Tuning a minibinder against a bacterial VWA domain-containing protein, variant by variant

The target is a VWA domain-containing protein from Bacteria, and the binder is a minibinder of 94 residues.

Target sequence: MDTIYDDLLPSGAQIQGQQEGDVKYPYADKCPVVLLLDTSGSMSGKPIRELNEGLKVLLRELLNDPEAKQRVEVAVVTFGGSVKVIQDFKLPEDTKIPELQAGGSTPMGEAIEKGIELLAKRKKYLRQQGVNYYRPWLVLITDGYPTDMKKGDRTYNKVRNDLLQQVNGKHIIAWFFGTETADFNTLKDLHPQGLVFKLKEHRFKEIFKWLSASMSAVSKSTPGQKAGVPNPAKFSQDIISVEI
Starting binder sequence: MSDVESGLSPDQQARLRRILARGAESDDDDELFFLAVELLDLFLSMDLPSYEQSDLVRRFKDEYGDLFAKAHDYFRSDDDDDDDDRDDDRDDDR

Predicted starting complex, target first:
């Protein structure tokens, strides 16, 4: 006989449910992002310092974005000598990434497979918790050649086939960034959509600012929410008026 | 400011106009996503100064974000195609 009145008292019940499960802000759709970061020996000196500074920029900008800070979950995997999971998926407020060190070989194939594995596990966990999510991102940043695979070998073919299945099956969006010394022939062959970008002068801050802006834009495009329409007249007028 | 002159050649300006014009016409989320990709590629190809607050850089970010937001279904997870349970799929090593 009391259930009818319990349905009329919703304000008291909301506090009870907030401590269940370990997904923060479960009403905000999540965007899992795994960063696969080359920390091989060629990254010594300025490149690894620039990478570390870019990560700080990324986290700061995500923390300052009201939508992204509750939605973007970052995992960090390094590959330099070995493949290491620096952190599993965490919101920016919970993220603590140590200063990355350069060294060793470039186990790129293993890093890619680890990234796919981590994303699959995170998606499964979010589904089990009833939390919605955007298509996750796999972001590779490298300055070199893979040392654990060559075009045509078994490891290479497995990595290539797994990326093809994941990307063309719309399970992930993969982004490959290479510095001027990266193996672009391999990167382009591995990526089914050819999303491989060249970075000038190890300017990792620009990549991480782009990632922040992209994740912010995705966070604002929740299903059923109409986002802003691109305004070509705004850009076209500015380009024309500042004729070189 | 002269930042635009240092960052955009005539070919780059024509490419930018094409991307934005096509973005205004399209309602295909895959096309809109790849237009945003082309805009990112154009941005990364420019010889821009490292000034973060140049008006051109800010406008690139705005247009890129608008294309991304308009491509909203491209970023939607498809739960029917998200069956990554390798414990139940015995063909993942093929």
């Amino acid at each position: 006989m009391d259930t009818i009145y319990d349905d009329l008292l919703p304000s008291g019940a909301q506090i009870q449910g907030q401590q269940e499960g370990d997904v923060k802000y479960p009403y905000a759709d999540k965007c899992p992002v795994v960063l696969l970061l080359d920390t091989s020996g060629s990254m010594s000196g300025k490149p690894i310092r620039e990478l570390n500074e870019g990560l700080k920029v990324l986290l700061r900008e995500l923390l300052n974005d009201p939508e992204a800070k509750q939605r973007v979950e970052v995992a960090v995997v390094t590959f330099g000598g070995s493949v290491k999971v620096i952190q599993d998926f965490k919101l920016p407020e919970d993220t603590k990434i140590p200063e990355l060190q350069a060294g060793g070989s470039t186990p790129m194939g293993e890093a890619i497979e680890k990234g796919i594995e981590l994303l699959a596990k995170r998606k499964k966990y979010l589904r089990q918790q009833g939390v919605n999510y955007y298509r996750p991102w796999l972001v590779l940043i490298t300055d070199g050649y893979p040392t654990d695979m060559k075009k045509g070998d078994r490891t290479y073919n497995k990595v290539r086939n797994d990326l093809l299945q994941q990307v063309n099956g719309k399970h992930i969006i993969a982004w490959f960034f290479g510095t001027e010394t990266a193996d672009f022939n391999t990167l382009k062959d591995l990526h089914p959509q050819g999303l491989v970008f060249k970075l000038k002068e190890h300017r990792f801050k620009e990549i991480f600012k782009w990632l922040s802006a992209s994740m912010s834009a995705v966070s604002k495009s929740t299903p059923g929410q109409k986002a802003g329409v691109p305004n070509p007249a705004k850009f076209s007028q500015d380009i024309i008026s500042v004729e070189i | 400011m002269s930042d635009v002159e240092s960052g955009l050649s005539p070919d780059q300006q024509a490419r930018l106009r094409r991307i934005l014009a096509r973005g205004a016409e399209s309602d295909d989320d895959d096309e809109l996503f790849f237009l945003a990709v082309e805009l990112l590629d154009l941005f990364l190809s420019m010889d821009l100064p490292s000034y973060e607050q140049s008006d051109l850089v800010r406008r690139f970010k705005d247009e890129y974000g608008d294309l991304f937001a308009k491509a909203h279904d491209y970023f939607r997870s498809d739960d029917d195609d998200d069956d990554d349970d390798r414990d139940d799929d015995r063909d993942d090593d093929r």

All structures and binding outcomes here are computed estimates, not measurements, and only experiments could confirm them.

1. The starting design is the first baseline, and the first variant makes one swap, D78N, in the loop after helix 3. It is more likely to bind, by the model. Asp78 has no lasting contact with the target. Asn78 hydrogen-bonds through its side chain to the backbone of the target's Gly169 and rests against Lys170, as the whole pose shifts. A neutral amide probably suits this spot because it can pair with backbone groups. Asn78 joins the baseline.

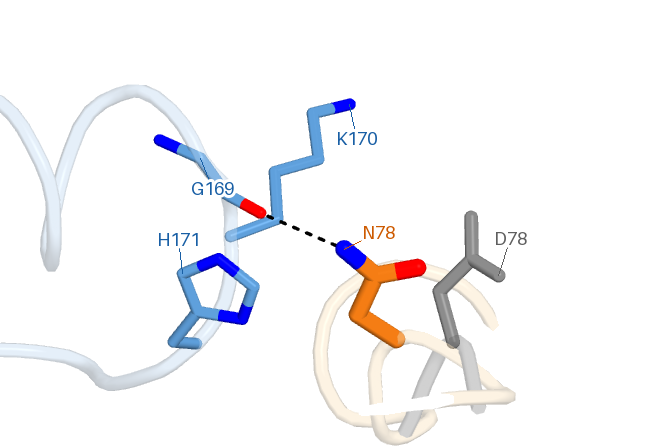
D78N in close-up, with the old side chain in gray, the new one in orange and the target's Gly169, Lys170 and His171 in blue. Each close-up shows one of several predicted models, with close polar atoms joined by dashes; the description keeps to bonds found in a majority of the models.

2. The next variant swaps one residue in helix 3, F68E. By the model, it is much less likely to bind. Phe68 sits among the target's Trp137, Trp175, Ser214, Ala217 and Val218. In a shifted pose, Glu68 meets only Val229, and the binder's Tyr64 loses its hydrogen bond to Ser214. The likely problem is a charged side chain left beside a nonpolar one with no polar partner. The baseline keeps Phe68.

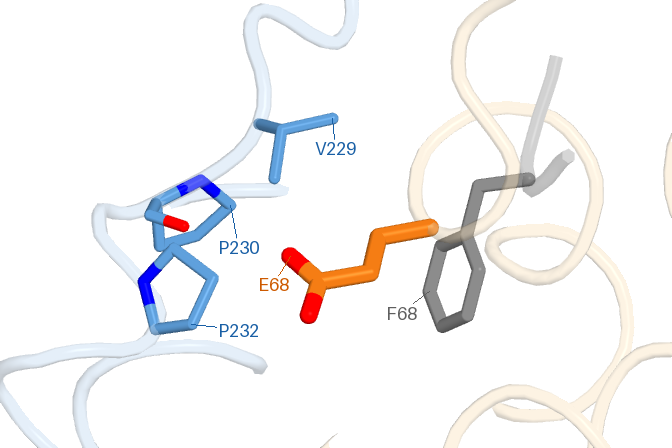
F68E in close-up, with the old binder laid onto the new pose and the target's Val229, Pro230 and Pro232 drawn.

3. Helix 2 is the site of the single swap L40W. The model rates this variant much less likely to bind than the baseline. Leu40 nestles against the target's Trp175, Phe177, Phe197 and Trp210. With Trp40, the prediction settles on no dependable placement, so no new contacts can be read. Trp is far bulkier than Leu, and this crowded nonpolar spot may have no room for it. Leu40 stays.

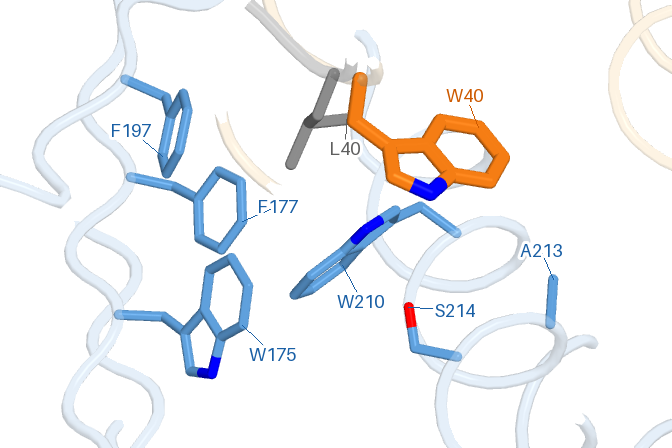
L40W in close-up, laid onto the earlier design's pose, with the target's Trp175, Phe177, Phe197, Trp210, Ala213 and Ser214 drawn.

4. Four swaps come together here: Y64K and F75Y in helix 3, D84A in helix 4 and R90K in the loop near the end of the chain. The variant is much less likely to bind, by the model, and its pose is unreliable. In the baseline, Tyr64 hydrogen-bonds to the target's Trp210 and Ser214, while Phe75 packs against Ile173 and Val218; Asp84 and Arg90 touch nothing lasting. Putting a positive charge where Tyr64 lies against Trp210 may hurt, but no swap is isolated. The baseline is unchanged.

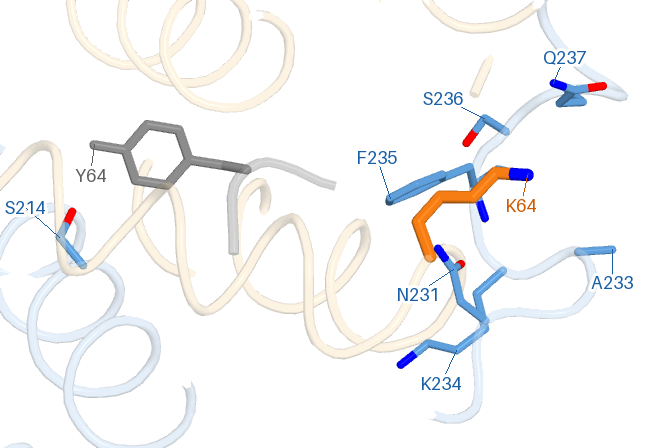
Y64K in close-up, laid onto the earlier design's pose, with target residues including Ser214, Asn231, Lys234 and Phe235 drawn.

5. This variant combines L20V in helix 1, A69V in helix 3 and N78Q in the loop after it. Again the model calls it much less likely to bind, without a trustworthy pose. Leu20 makes no lasting contact in the baseline, and Ala69 only grazes the target's Ser221. Asn78 has more to lose: its hydrogen bond to the backbone of Gly169. Gln keeps the amide but is longer, so it may not fit the same place, though the swaps cannot be separated. None is kept.

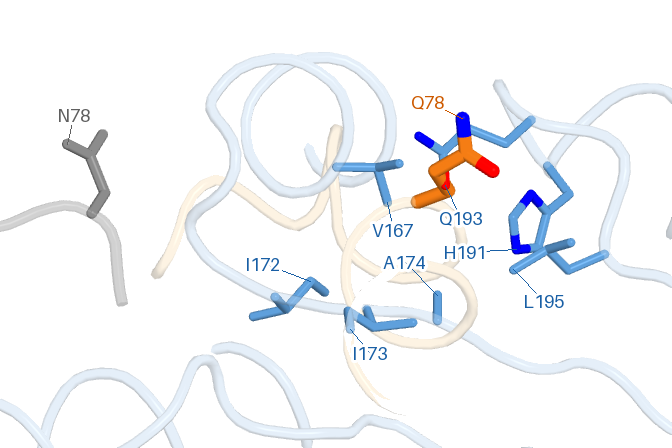
N78Q in close-up, laid onto the earlier design's pose, with target residues including Ile173, His191, Gln193 and Leu195 drawn.

6. S50A, in the loop between helices 2 and 3, joins E63A and F68E in helix 3 and R90Q near the chain's end. Binding is much less likely, by the model, and the placement is again uncertain. Ser50 hydrogen-bonds to the target's Glu206 through its backbone; Glu63 and Arg90 have no lasting contacts. F68E alone gives an equally poor forecast on this baseline, so removing the aromatic ring could be the main cost, although this group cannot prove it. The baseline stands.

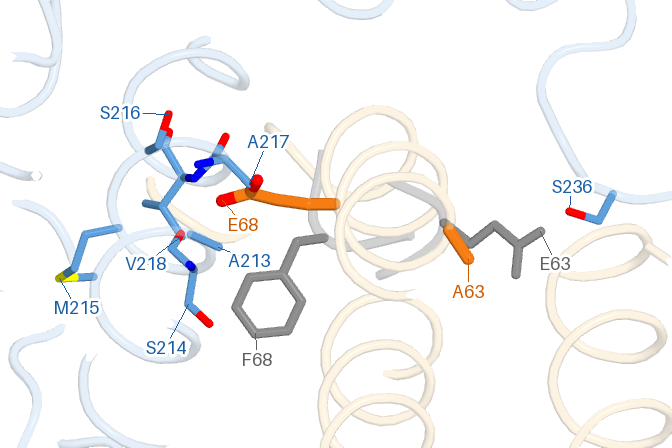
F68E and E63A in close-up, laid onto the earlier design's pose, with target residues including Ala213, Ser214, Ala217 and Val218 drawn.

7. A single swap in helix 3, K61L, comes next. This variant is about as likely to bind as the baseline, by the model. Lys61 lies against the target's Ala213, while Leu61 meets it only fleetingly. As the pose shifts, the binder's Leu16 gains contact with Ile239, and Asp79 with His171. These small gains may offset the weaker contact at Ala213. The baseline retains Lys61.

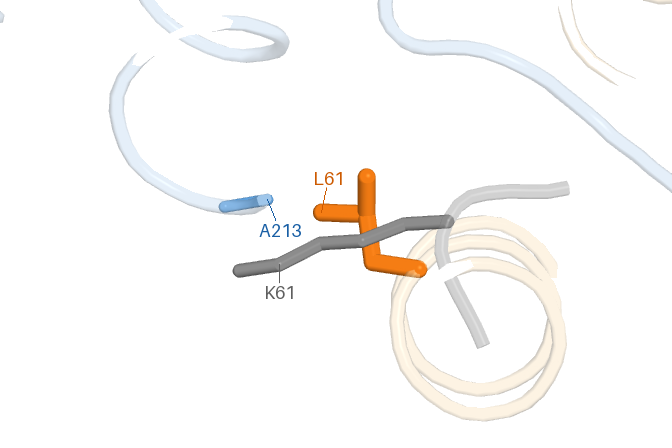
K61L in close-up, with the target's Ala213 drawn.

8. P49Q in the loop after helix 2 is paired with E63F and F75V in helix 3. The model finds the variant less likely to bind. Phe63 gains the target's Pro232 and Phe235, and the binder's Arg59 reaches Asp238 and Ile239. Val75 keeps its backbone hydrogen bonds with Arg135 but loses Ile173 and Val218. Elsewhere, Leu40 leaves Phe177 and Asp47 loses its salt bridge with Lys200. That lost pairing of opposite charges may outweigh the gains. No swap is carried forward.

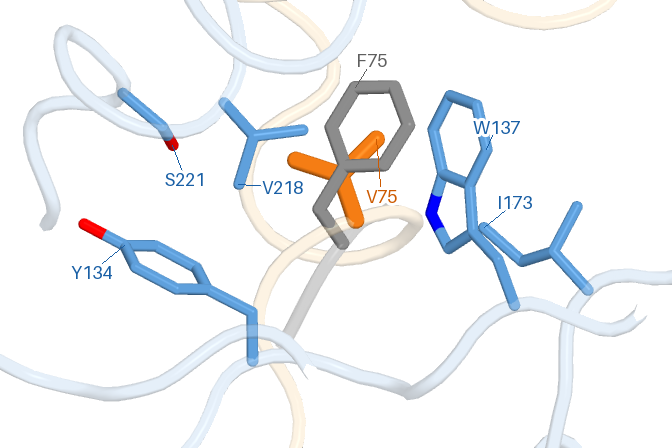
F75V in close-up, with the target's Tyr134, Trp137, Ile173, Val218 and Ser221 drawn.

9. L32F and L44T change helix 2, K61E changes helix 3, and R76K changes the loop after it. Together they make binding less likely, by the model. Leu44 packs against the target's Phe197 and Ile207; Thr44 meets Leu199 instead. Glu61 loses Ala213, position 32 stays free of the target, and position 76 keeps only a glancing touch on Arg135. Thr is smaller and more polar than Leu, perhaps a poorer match for a greasy patch, but the blame cannot be assigned. The baseline holds.

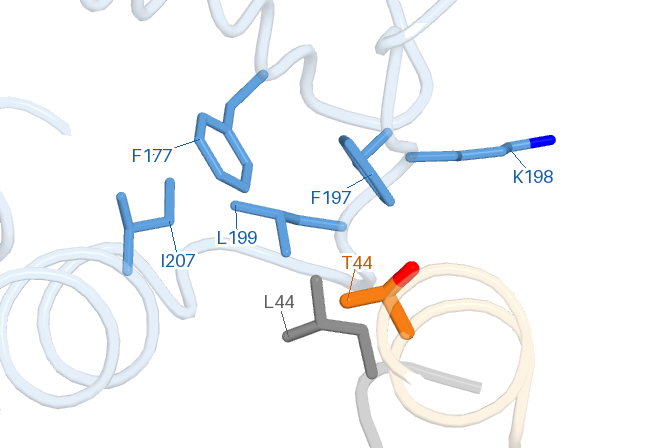
L44T in close-up, with the target's Phe177, Phe197, Lys198, Leu199 and Ile207 drawn.

10. The swap E5Y lies in the loop before helix 1. By the model, the variant is neither more nor less likely to bind. Neither Glu5 nor Tyr5 has a lasting contact with the target. The pose moves, however, and the binder's Tyr64 loses its hydrogen bonds to Trp210 and Ser214. The contacts do not explain why this loss leaves the forecast level. Glu5 remains.

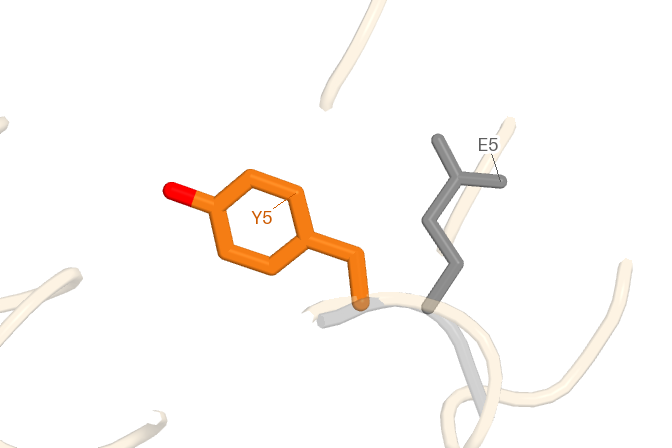
E5Y in close-up, with the old binder laid onto the new pose and no target residue close enough to be drawn.

11. E38D in helix 2 is combined with K61L and Y64I in helix 3. This variant is much more likely to bind, by the model. Leu61 now lies against the target's Lys209 and Trp210. Ile64 gives up Tyr64's hydrogen bonds but keeps Trp210. His72 gains Pro223, while Phe68 loses Ala217 and Val218; position 38 touches nothing lasting. Two nonpolar side chains facing Trp210 may be the advantage. K61L alone brought no clear change earlier, so the benefit needs more than that swap, at least on that baseline. All three enter the baseline.

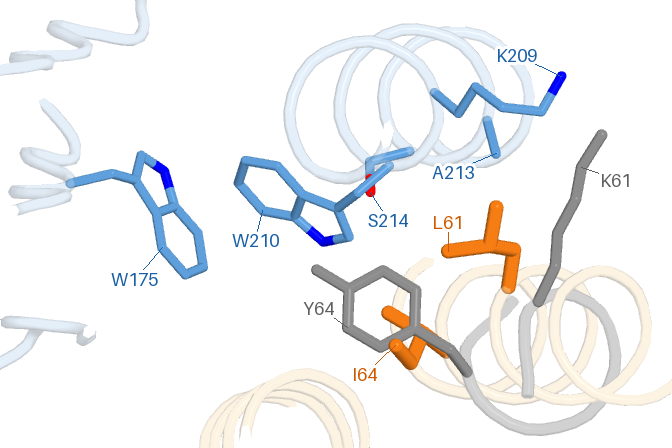
Y64I and K61L in close-up, with the target's Trp175, Lys209, Trp210, Ala213 and Ser214 drawn.

12. Here S9T precedes helix 1, F60M and L61R lie in helix 3, and S77A follows it. The model sees no clear change in the likelihood of binding. Met60 touches the target's Phe235 only now and then, where Phe60 packs firmly. Arg61 brings a positive charge near Lys209 yet still covers it and Trp210. Ala77 keeps Tyr133, and position 9 stays clear of the target. Arg's long carbon chain may preserve enough packing to offset the repulsion. The baseline is retained.

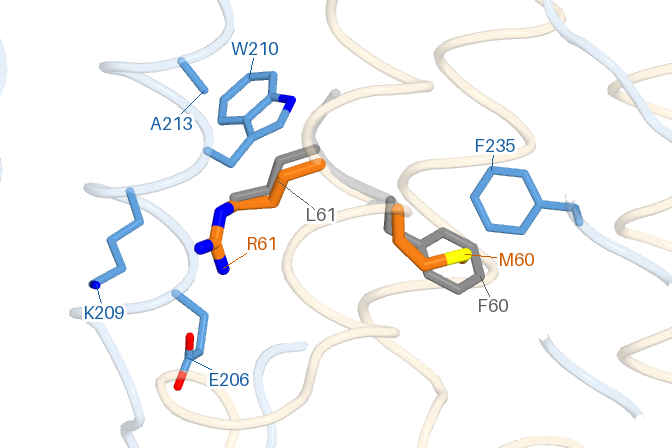
L61R and F60M in close-up, with the target's Glu206, Lys209, Trp210, Ala213 and Phe235 drawn.

13. Q53R lies in the loop before helix 3, with V57M and F68E within that helix. The variant is about as likely to bind as the baseline, by the model. Met57 gains the target's Lys209, while position 53 makes no lasting contact. Glu68 loses Trp137 and Trp175 but hydrogen-bonds to Ser214. That polar partner, missing when F68E was tried alone, may compensate for the lost aromatic packing. Phe68 stays in the baseline for now.

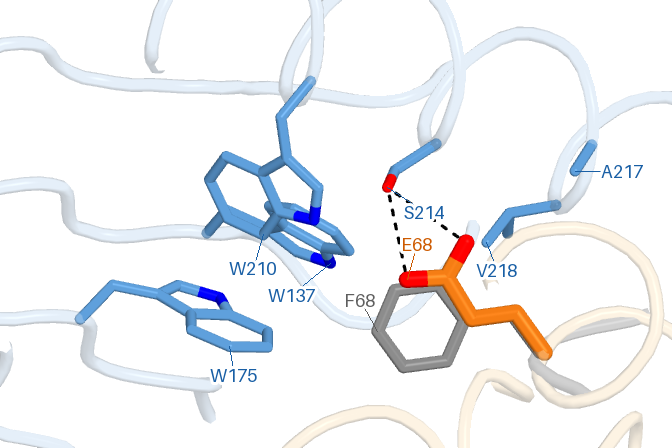
F68E in close-up, with the target's Trp137, Trp175, Trp210, Ser214, Ala217 and Val218 drawn.

14. One swap, A69I, enlarges a side chain in helix 3. Its likelihood of binding is essentially unchanged, by the model. Ala69 brushes the target's Ala217 and Ser221; Ile69 packs steadily against Ala217. The pose also shifts, and the binder's His72 loses Pro223. One nonpolar contact gained and another lost may roughly cancel. Ala69 is kept.

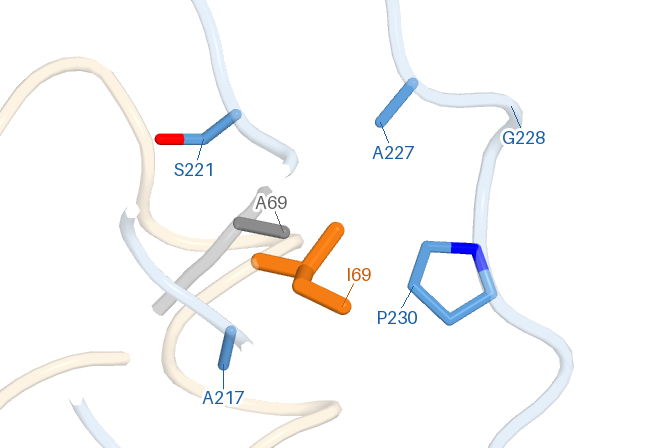
A69I in close-up, with the target's Ala217, Ser221, Ala227, Gly228 and Pro230 drawn.

15. This variant joins S6R before helix 1, L16W within it and F75N in helix 3. By the model, binding is about as likely as before. Arg6 loses the target's Glu243, and Trp16 loses Phe235. Asn75 keeps its backbone hydrogen bonds with Arg135 and its contact with Val218, but not Trp137 or Ile173. Meanwhile, the binder's Asp73 forms a salt bridge with Lys170, which may make up for some of the lost packing. No swap is adopted.

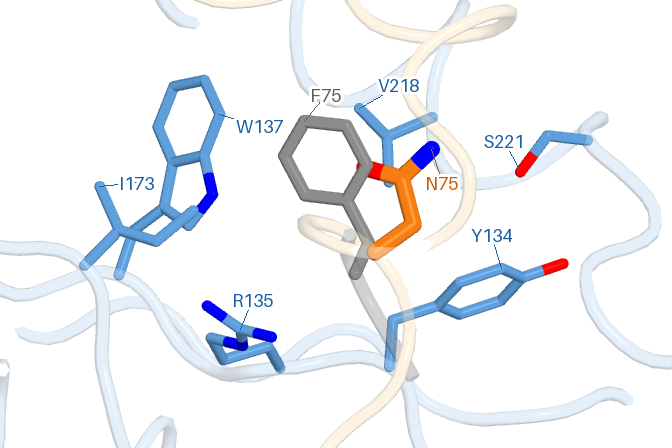
F75N in close-up, with the target's Tyr134, Arg135, Trp137, Ile173, Val218 and Ser221 drawn.

16. L48G sits after helix 2, L67Q in helix 3, and S77R and N78D in the loop that follows. The variant is much less likely to bind, by the model, and has no reliable pose. In the baseline, Ser77 packs against the target's Tyr133, Asn78 holds Gly169 and Lys170, Leu48 grazes Arg203, and Leu67 has no lasting contact. Arg77 would add positive charge near Arg135 and Lys170, a plausible source of repulsion, but the group hides each swap's share. The baseline stays put.

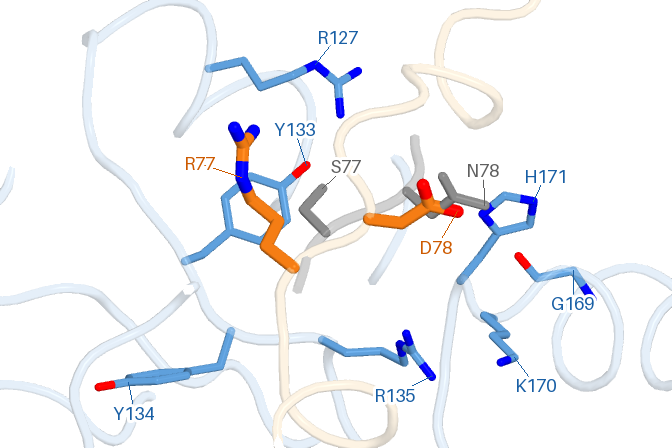
S77R and N78D in close-up, laid onto the earlier design's pose, with target residues including Tyr133, Arg135, Gly169 and Lys170 drawn.

17. F34Q and S45Q alter helix 2, and F60Y alters helix 3. The model again predicts no real difference in binding. Phe34 only skims the target's Gln193 and Leu195, and Gln34 misses both. Tyr60 loses Phe235. Gln45 still hydrogen-bonds to Lys200, as expected when the binder's backbone makes the bond. Leu61 gains Ala213, while Tyr74 loses its hydrogen bond to Gln193. With gains and losses mixed, the baseline is unaltered.

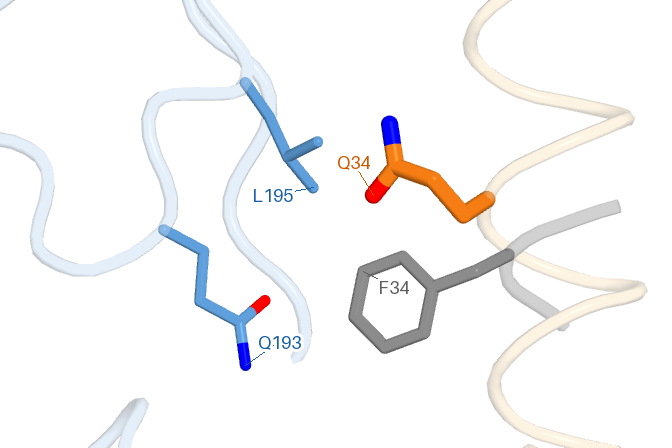
F34Q in close-up, with the target's Gln193 and Leu195 drawn.

18. D29S and V37A in helix 2, S50D in the following loop and F68E in helix 3 are tested together. This variant is more likely to bind, by the model. Ala37 keeps the target's Trp175 but loses Leu195 and Phe197. Glu68 again trades Trp137 and Trp175 for a hydrogen bond to Ser214. Ser29 loses a passing touch on Lys226, and Asp50 has no lasting contact. Glu68 with a polar partner is plausibly well suited, but the contacts do not show which swap helps. All four are carried forward.

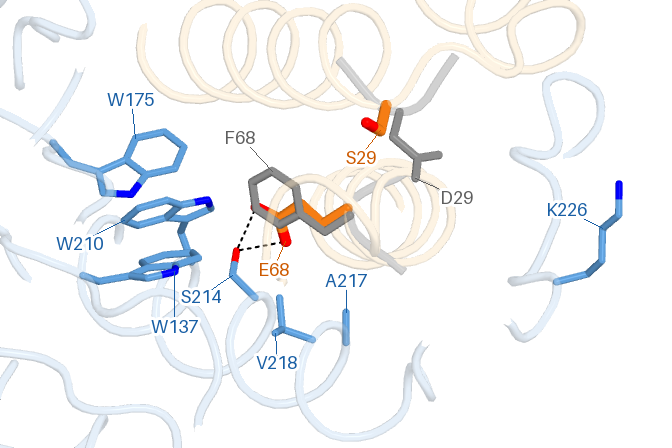
F68E and D29S in close-up, with target residues including Trp137, Trp175, Ser214, Val218 and Lys226 drawn.

The last variant is the overall best, and by the model it is much more likely to bind than the starting design. It carries D29S, V37A, E38D, S50D, K61L, Y64I, F68E and D78N.

Final binder sequence: MSDVESGLSPDQQARLRRILARGAESDDSDELFFLAADLLDLFLSMDLPDYEQSDLVRRFLDEIGDLEAKAHDYFRSNDDDDDDDRDDDRDDDR

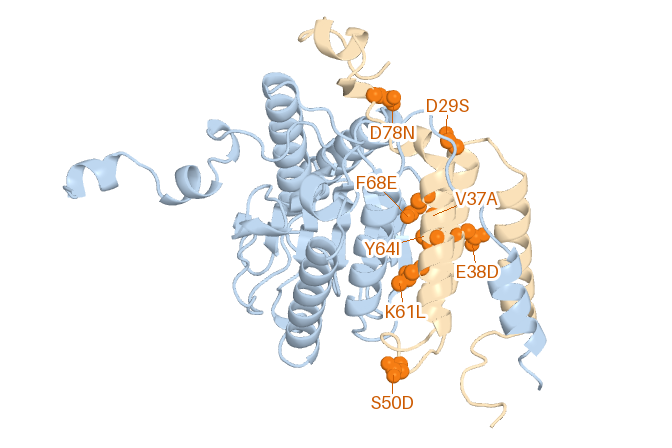
The whole final complex, with the target in pale blue, the binder in pale orange and the side chains that differ from the start as orange spheres.

What this target wants from a binder

The predictions favor a nonpolar core on helix 2. Phe33, Leu40 and Leu44 face the target's Trp175, Phe177, Phe197 and neighboring residues. Position 40 wants a side chain of Leu's size, since Trp alone sharply lowers the forecast. On helix 3, Leu61 and Ile64 suit Trp210, though their benefit appeared in a group, and Arg61 was tolerated in another.

Position 68 depends on its surroundings. Glu fares badly in the early baseline but is acceptable later, where it hydrogen-bonds to the target's Ser214. Phe75 spans Trp137, Ile173 and Val218; Asn was tolerated there in a group, while Val and Tyr appeared only in groups with poorer forecasts.

At the edges, polar and charged partners matter. Asn78 is favored for the backbone of Gly169; Gln and a return to Asp fared poorly, but only alongside other swaps. In the final model, Asp47 pairs with Lys200, Arg59 with Asp238 and Asp85 with Arg127, so opposite charges belong there.

The predictions advise against oversized side chains in the packed core and charges without a partner. They also suggest testing swaps singly where possible, and retrying a failed one once its neighbors have changed.